Fitting a minibinder to a helix-turn-helix protein

A histidine sits on the first helix of this target, a DNA-binding helix-turn-helix (HTH) domain-containing protein, with leucine and methionine side chains for neighbors. Its ring can both pack against other residues and form hydrogen bonds. An 88-residue minibinder was modeled against the surrounding surface and altered one substitution at a time, each made on the best design so far, the current lead. All structures and binding changes here came from a computational model that judged predicted interfaces, and none was measured.

Target sequence: MKVQLENLVLHMYKTGIGYSEAVREFEKGFILTVLQGQKGNQVRAAQDLGMHRNTLRRMIHCLQIDIQPIRAVARRRPPQHALLDSPKKTERAL

Starting binder: SNLSPEEEREARERAERRAIFRSQVEFLAAWIMAKKNGEDVPAVLRNKIREAEALVKSIKSPELRESAEEMVRLHREFVAAYIKEQAQ

In silico complex, binder last:
């Protein structure tokens, strides 16, 4: 796996984008992937990234990350007679 | 005001470079997150490869398309190596 990983990283360098652009694209791609893994839950995504939720919210805006595709499924699935809200233990404390 | 044809080409190529770079970031990040979350790593990475294959088809610059094709080849080799190590 070491050689394959090194080859992937070398190819990222060979893409030829500038340093500041590469940093921005890294932030965007990594944050988007963590948000996808947390199904759009920004509190959990911030925990995974090791940052405060307000910082993540600001970065999503500044990096123009579109979170609507991640959340689209939830908006189109209304529960039938299930409670819309499960008040017990709905969230953990941060 | 509209961009000149040369300016439009240059803007497209910059966007293509960014897309290739980001696709590589997303592949590596997906690998890290799939391991962390105990997901099916090959299945997650195959989905990312499928997305990268679609990106290759959208690239108009011949040199950048070759770069993206090499990226996809390296991703496939990474997944194959991962599967081999898991089988041992």
């Amino acid at each position: 796996m070491k050689v394959q990983l090194e080859n992937l990283v070398l190819h990222m360098y060979k893409t030829g984008i500038g340093y500041s652009e590469a940093v921005r694209e890294f932030e965007k791609g990594f944050i988007l992937t963590v948000l996808q893994g947390q199904k759009g839950n920004q509190v959990r995504a911030a925990q995974d990234l090791g940052m405060h939720r307000n910082t993540l919210r600001r970065m999503i805006h500044c990096l123009q990350i579109d979170i609507q595709p991640i959340r689209a499924v939830a908006r189109r699935r209304p529960p039938q007679h299930a409670l819309l809200d499960s008040p017990k233990k709905t969230e953990r404390a941060l | 005001s509209n961009l000149s044809p040369e300016e439009e080409r240059e803007a497209r190529e910059r966007a293509e470079r960014r897309a290739i770079f980001r696709s590589q970031v997303e592949f590596l990040a997906a690998w890290i997150m799939a391991k962390k979350n105990g997901e099916d790593v090959p299945a997650v990475l195959r989905n990312k490869i499928r997305e990268a294959e679609a990106l290759v088809k959208s690239i108009k610059s011949p040199e950048l398309r070759e770069s993206a094709e090499e990226m996809v080849r390296l991703h496939r080799e990474f997944v194959a190596a991962y599967i081999k190590e898991q089988a041992q």

At the start, the binder's first helix laid F21, V25 and A29 across a largely nonpolar stretch of the target that included M12, F26 and F30. Its third helix ran along the target's N-terminal end, from M1 to the histidine, H11. The starting design was the first lead.

The first trial was R17S, and the predicted hold on the target was neither tighter nor looser. The binder's arginine had rested against target I17, while the short serine only grazed T15 and I17. A salt bridge from binder R18 to target E25 and a hydrogen bond from binder K48 to target Q36 also disappeared, apparently at little cost. The lead kept its arginine.

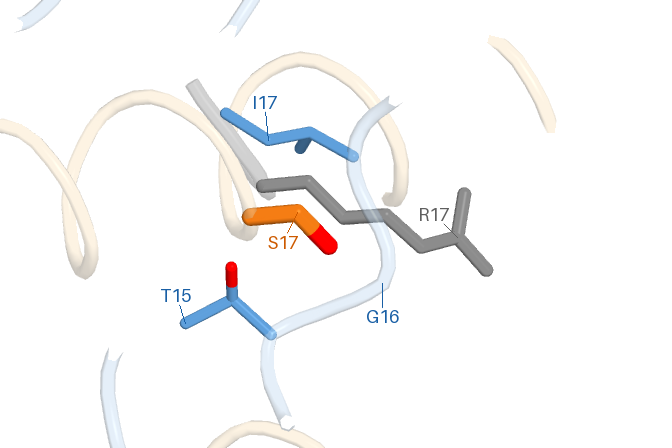
R17S beside target T15, G16 and I17, with the old side chain in gray, the new one in orange and the target's residues in blue. Here and below, any dashes link polar atoms that lie close in one sampled model; the text counts only contacts that most of the models share.

V25A on the binder left predicted binding level with the current lead. Valine had touched target F26, G29 and F30, whereas alanine reached only F26, and the bond from binder K48 to target Q36 was lost. Trimming a nonpolar side chain in such a spot often hurts, so the contacts do not explain this tolerance. Valine stayed.

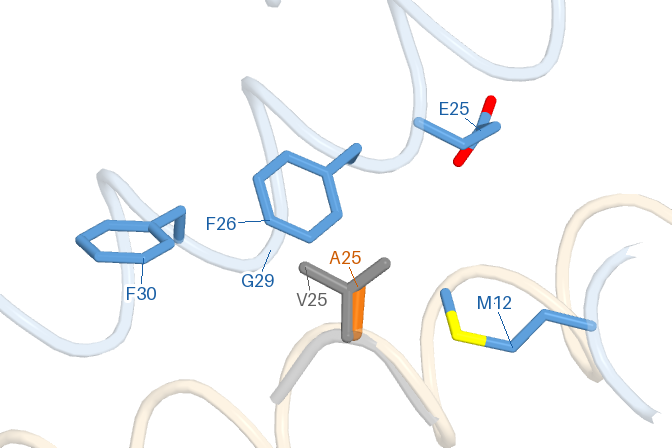
V25A with target M12, E25, F26, G29 and F30.

The modeled complex suggested that L74Q loosened binding. The binder's leucine had packed against target N7 and H11, and with glutamine the model could not place the binder with confidence. That left no new contacts to read, though a polar amide is plausibly a poor replacement for a compact, greasy side chain lying against a ring. The substitution was dropped.

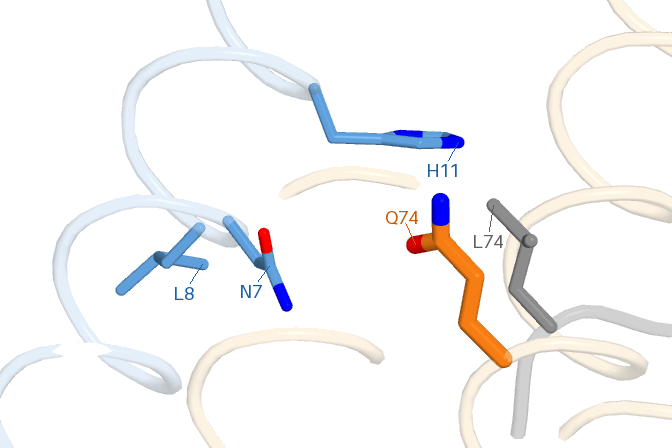
L74Q with target N7, L8 and H11.

With E26A, predicted binding came out about equal to that of the current lead. The binder's glutamate had lain against target G29, which has no side chain to pair with a charge, and alanine just brushed T33. Neither seemed to draw much from this patch, and the lead was unchanged.

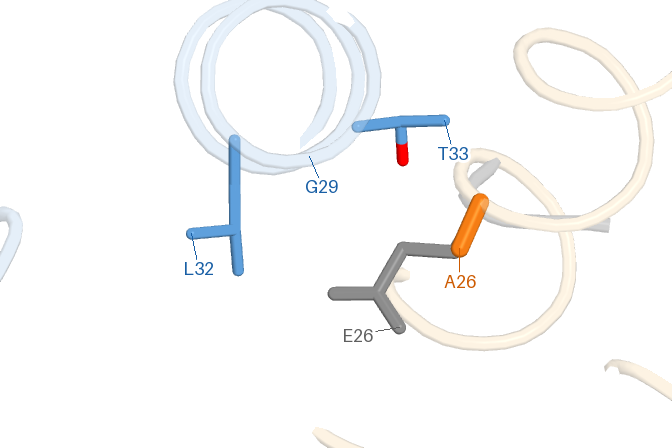
E26A near target G29, L32 and T33.

The R17Q variant was probably as good a binder as the current lead, by the model's estimate. Glutamine traded the arginine's packing on target I17 for a hydrogen bond to the backbone of target T15. The two interactions may have been of similar worth, and the variant was not kept.

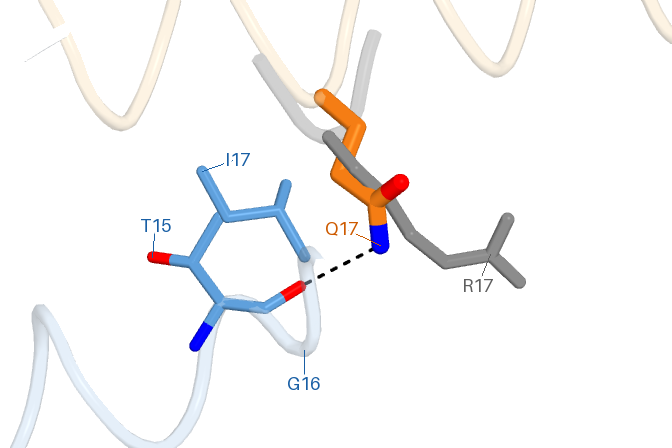
R17Q next to target T15, G16 and I17.

Next came Y82E, which made the modeled grip neither firmer nor weaker. Tyrosine and glutamate both packed against target M1. A residue at the very end of a chain is often mobile, which may be why it showed no preference between an aromatic ring and an acid. Tyrosine remained.

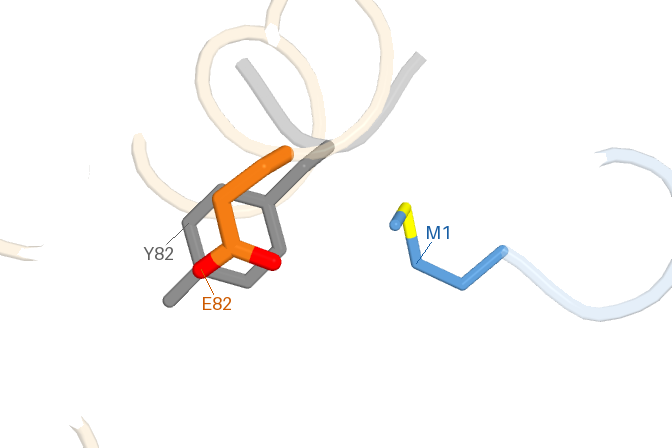
Y82E alongside target M1.

E26M raised predicted binding over the current lead. Methionine kept the glutamate's contact with target G29 and extended to L32. A long, flexible, nonpolar side chain suits the shallow surface over a glycine and can reach a leucine beyond it. Since alanine had changed nothing here, the gain likely came from added packing more than from removing the charge. E26M became part of the lead.

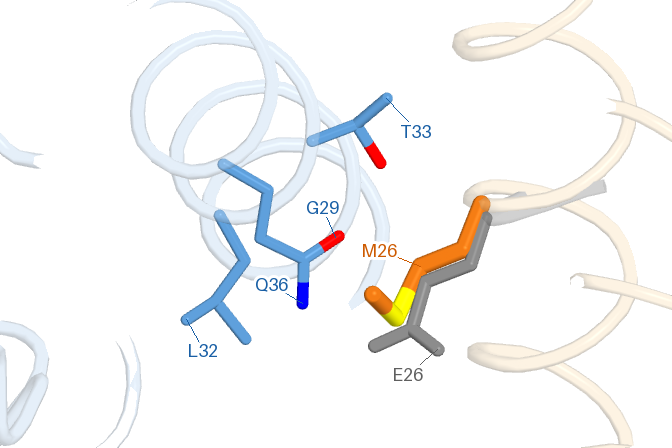
E26M with target G29, L32, T33 and Q36.

According to the modeled complex, H75R tightened binding. The binder's histidine had packed on target L8, which the arginine hardly touched, but the neighborhood shifted. Binder Q24 gained packing on L8 and lost its hydrogen bond to target H11, binder M71 came against H11, and binder F21 left target T15. Any benefit may have come through this resettling, as the arginine's own contacts do not account for it. The lead now carried E26M+H75R.

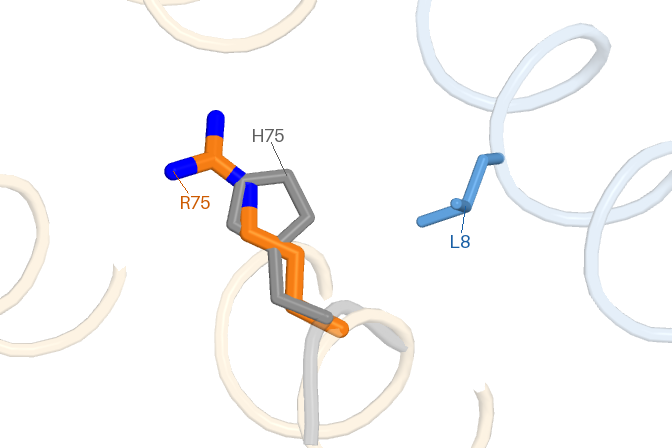
H75R beside target L8.

With Y82E made on this new background, computed binding was about the same as the current lead's. Glutamate again took over the tyrosine's contact with target M1. A hydrogen bond from binder Q24 to the backbone of target L8 vanished with no evident penalty, and the substitution was set aside.

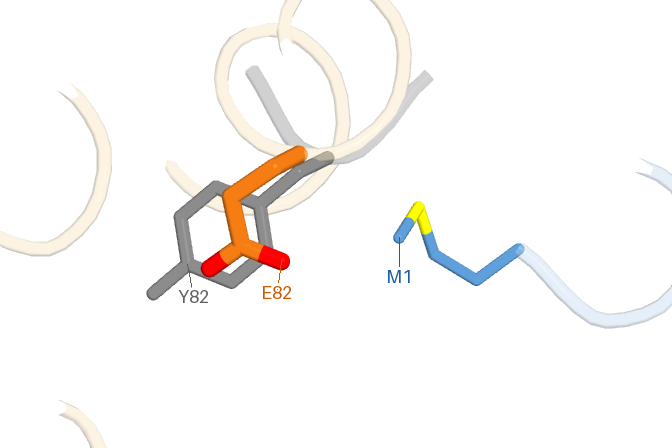
Y82E and target M1.

Against the current lead, the Q24H variant was predicted to be the stronger binder. Glutamine had been bonded to the backbone of target L8 and packed on L8 and M12. Histidine instead hydrogen-bonded to target H11 and packed on both H11 and M12, while binder M71 lost its contact with H11. The starting glutamine had made similar contacts before they shifted, so the advantage may lie in a stiffer ring that holds this arrangement more reliably. The lead became E26M+H75R+Q24H.

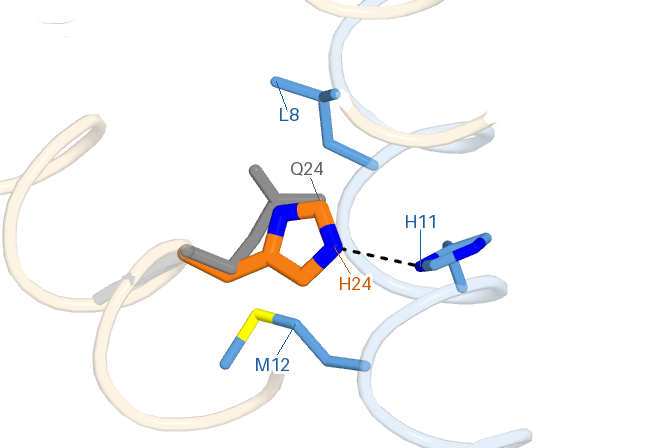
Q24H among target L8, H11 and M12.

Y82E, made on that lead, did not move the predicted hold in either direction. The contact with target M1 persisted, and binder L28 picked up packing on target L8. Across these backgrounds, the tyrosine ring seemed to offer nothing that glutamate could not match. The lead stayed as it was.

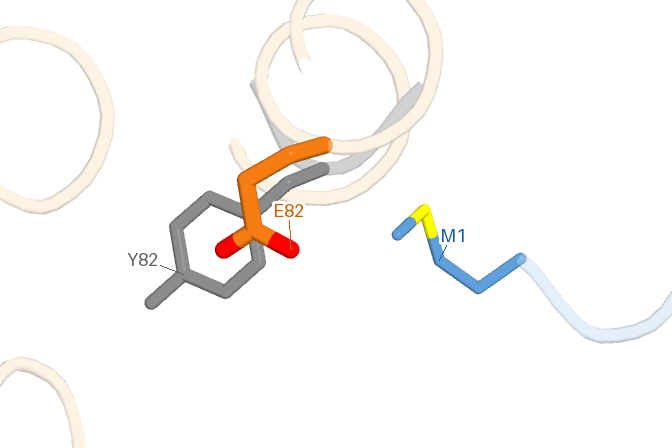
Y82E at target M1.

V56A left modeled binding flat relative to the current lead. This position on the binder's second helix had no lasting contact with the target as either valine or alanine. The salt bridge between binder K36 and target D48 dropped out, which suggests that this pair contributed little. Valine was retained.

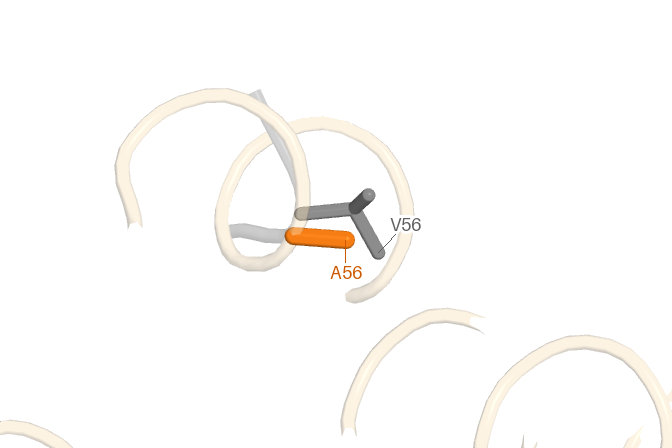
V56A, with no target residue close enough to be drawn.

The model suggested that E69R did not change binding. Although it reversed a charge on the binder's third helix, neither side chain made steady contact with the target, so there was presumably no partner to feel the difference. It was not carried forward.

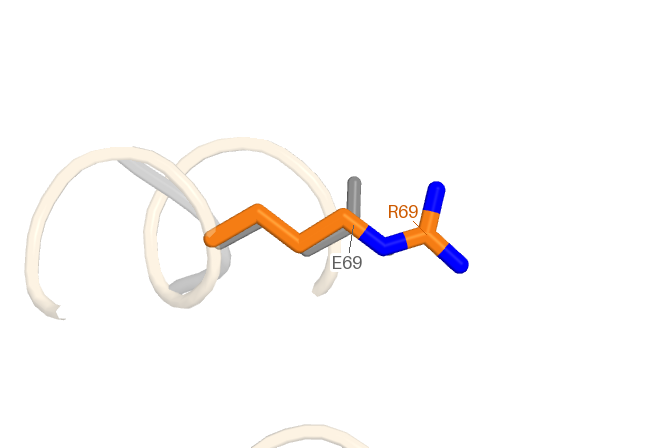
E69R, with no target residue near enough to appear.

With L74W, predicted binding came out far weaker than for the current lead. Tryptophan kept the leucine's contacts with target N7 and H11 and added Q4 and L8, and binder F21 and H24 gained packing too. However, binder H24 and S67 both lost their hydrogen bonds to target H11. The bulky ring probably disturbed the fit around that histidine, a loss that extra packing could not repay. Taken with L74Q, this pointed to a position that needs a nonpolar side chain of moderate size, and leucine stayed.

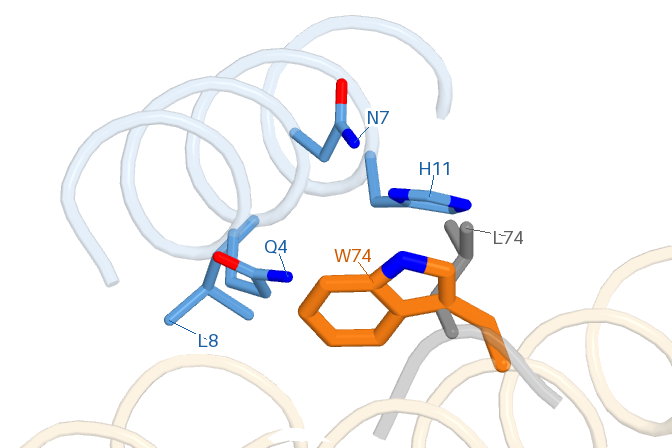
L74W with target Q4, N7, L8 and H11.

The I20A variant was probably a weaker binder than the current lead, the model indicated. The binder's isoleucine had packed on target T15, and alanine scarcely reached it. Threonine carries a methyl group that a branched nonpolar side chain can cover, and shortening the isoleucine likely left it exposed. The lead kept I20.

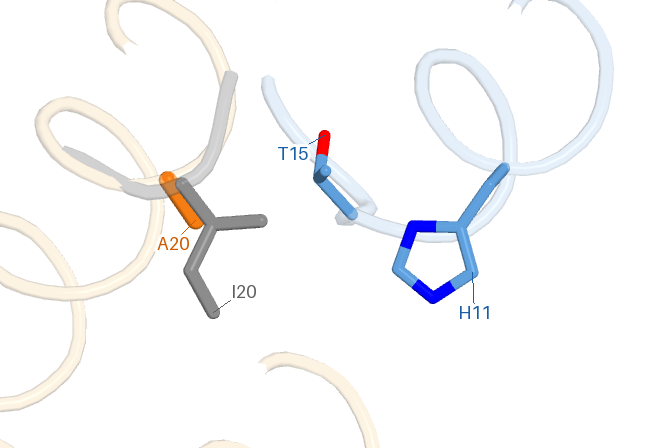
I20A near target H11 and T15.

R17E made the predicted hold on the target much looser. In this lead, the binder's arginine donated a hydrogen bond to the backbone of target T15. Glutamate cannot donate to a backbone carbonyl, and it only skimmed T15 and I17. Its negative charge may also have been unwelcome near that carbonyl and a target surface bearing E21 and E25. New packing by binder H24 on target L8 and binder M71 on target H11 did not compensate, and the substitution was rejected.

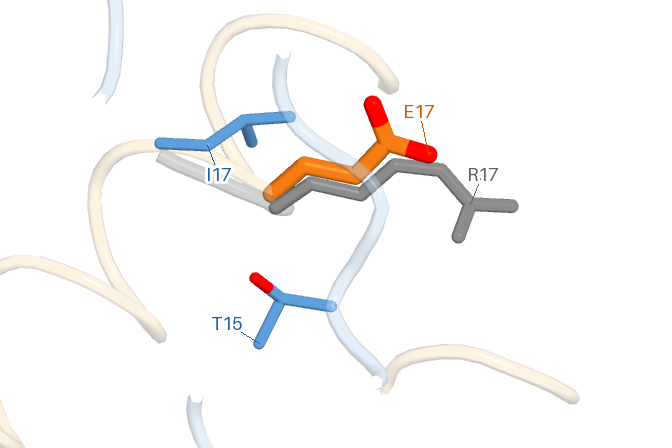
R17E with target T15 and I17.

R17T lowered computed binding relative to the current lead. Threonine packed on target T15 but did not make the arginine's backbone hydrogen bond. Binder I20 lost its own contact with T15, while binder H24 gained one with target L8. Serine had been tolerated here earlier, but in a design whose arginine was not yet making that bond, so the value of a long donor seems to have depended on the rest of the interface. Arginine stayed.

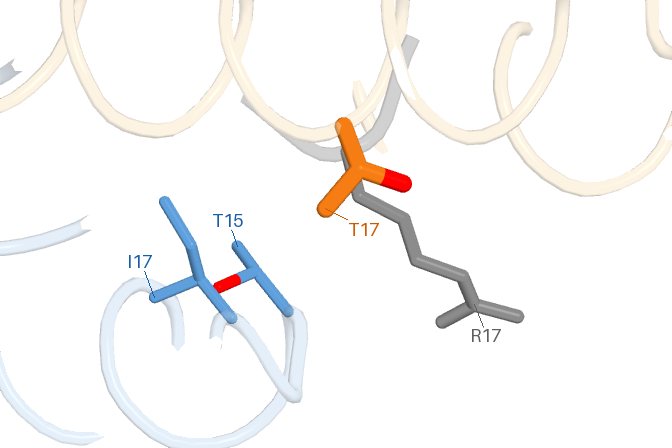
R17T beside target T15 and I17.

The modeled complex suggested that S67N loosened binding a great deal. The binder's serine had engaged target H11 through both backbone and side-chain hydrogen bonding, and asparagine kept only the backbone interaction. Binder R17 gained packing on target I17, as did binder M71 on target H11. The small hydroxyl probably had a reach and angle that the larger amide could not reproduce, so serine was kept.

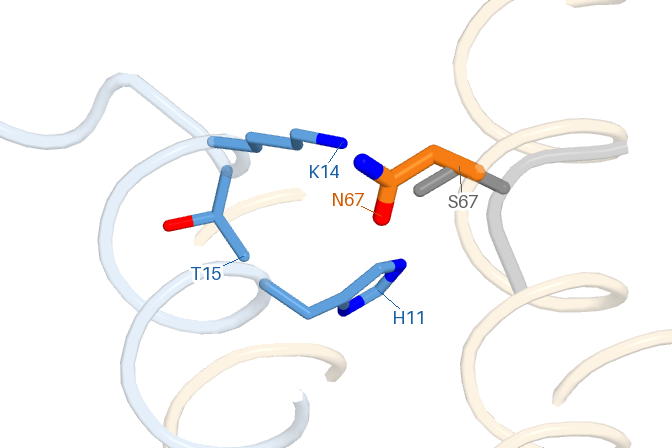
S67N with target H11, K14 and T15.

The best design overall was therefore E26M+H75R+Q24H. It was predicted to bind far better than the starting design, and the model was confident in its interface.

Final binder: SNLSPEEEREARERAERRAIFRSHVMFLAAWIMAKKNGEDVPAVLRNKIREAEALVKSIKSPELRESAEEMVRLRREFVAAYIKEQAQ

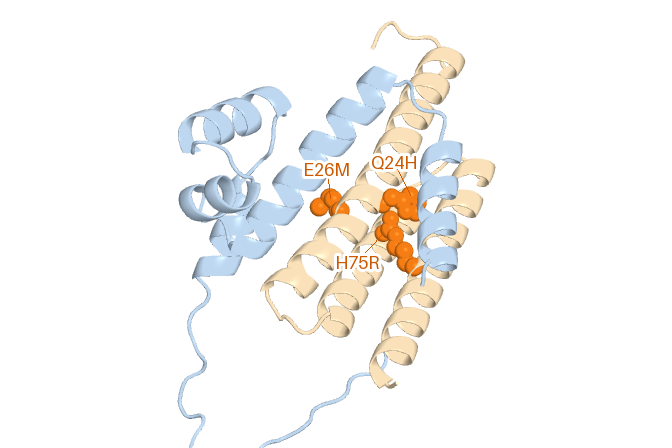
The whole final complex, with the target in pale blue, the binder in pale orange and the side chains that differ from the start as orange spheres.

The predictions favor, above all, a close fit around target H11. On the binder, that means histidine at 24 to bond and pack with it, a small hydroxyl at 67, and leucine at 74. Next to it, target T15 favors a substantial nonpolar side chain at binder position 20 and, in the final setting, a long hydrogen-bond donor such as arginine at 17. Farther along, methionine at binder position 26 covers target G29 and L32. Arginine at 75 is also favored, although the reason is unclear.

The rest of the modeled interface rests largely on binder F21, V25 and A29 over the target's nonpolar middle, F78 against its N-terminal end, and R18 and R22 paired with its E21 and E25. Of these, only V25 was varied, and it tolerated alanine. Binder positions 56, 69 and 82 were likewise indifferent to the substitutions tried. The predictions argue against an acid or threonine at 17, alanine at 20, asparagine at 67, and either a polar or a bulky side chain at 74, and they warn against buying extra packing at the price of hydrogen bonds to target H11.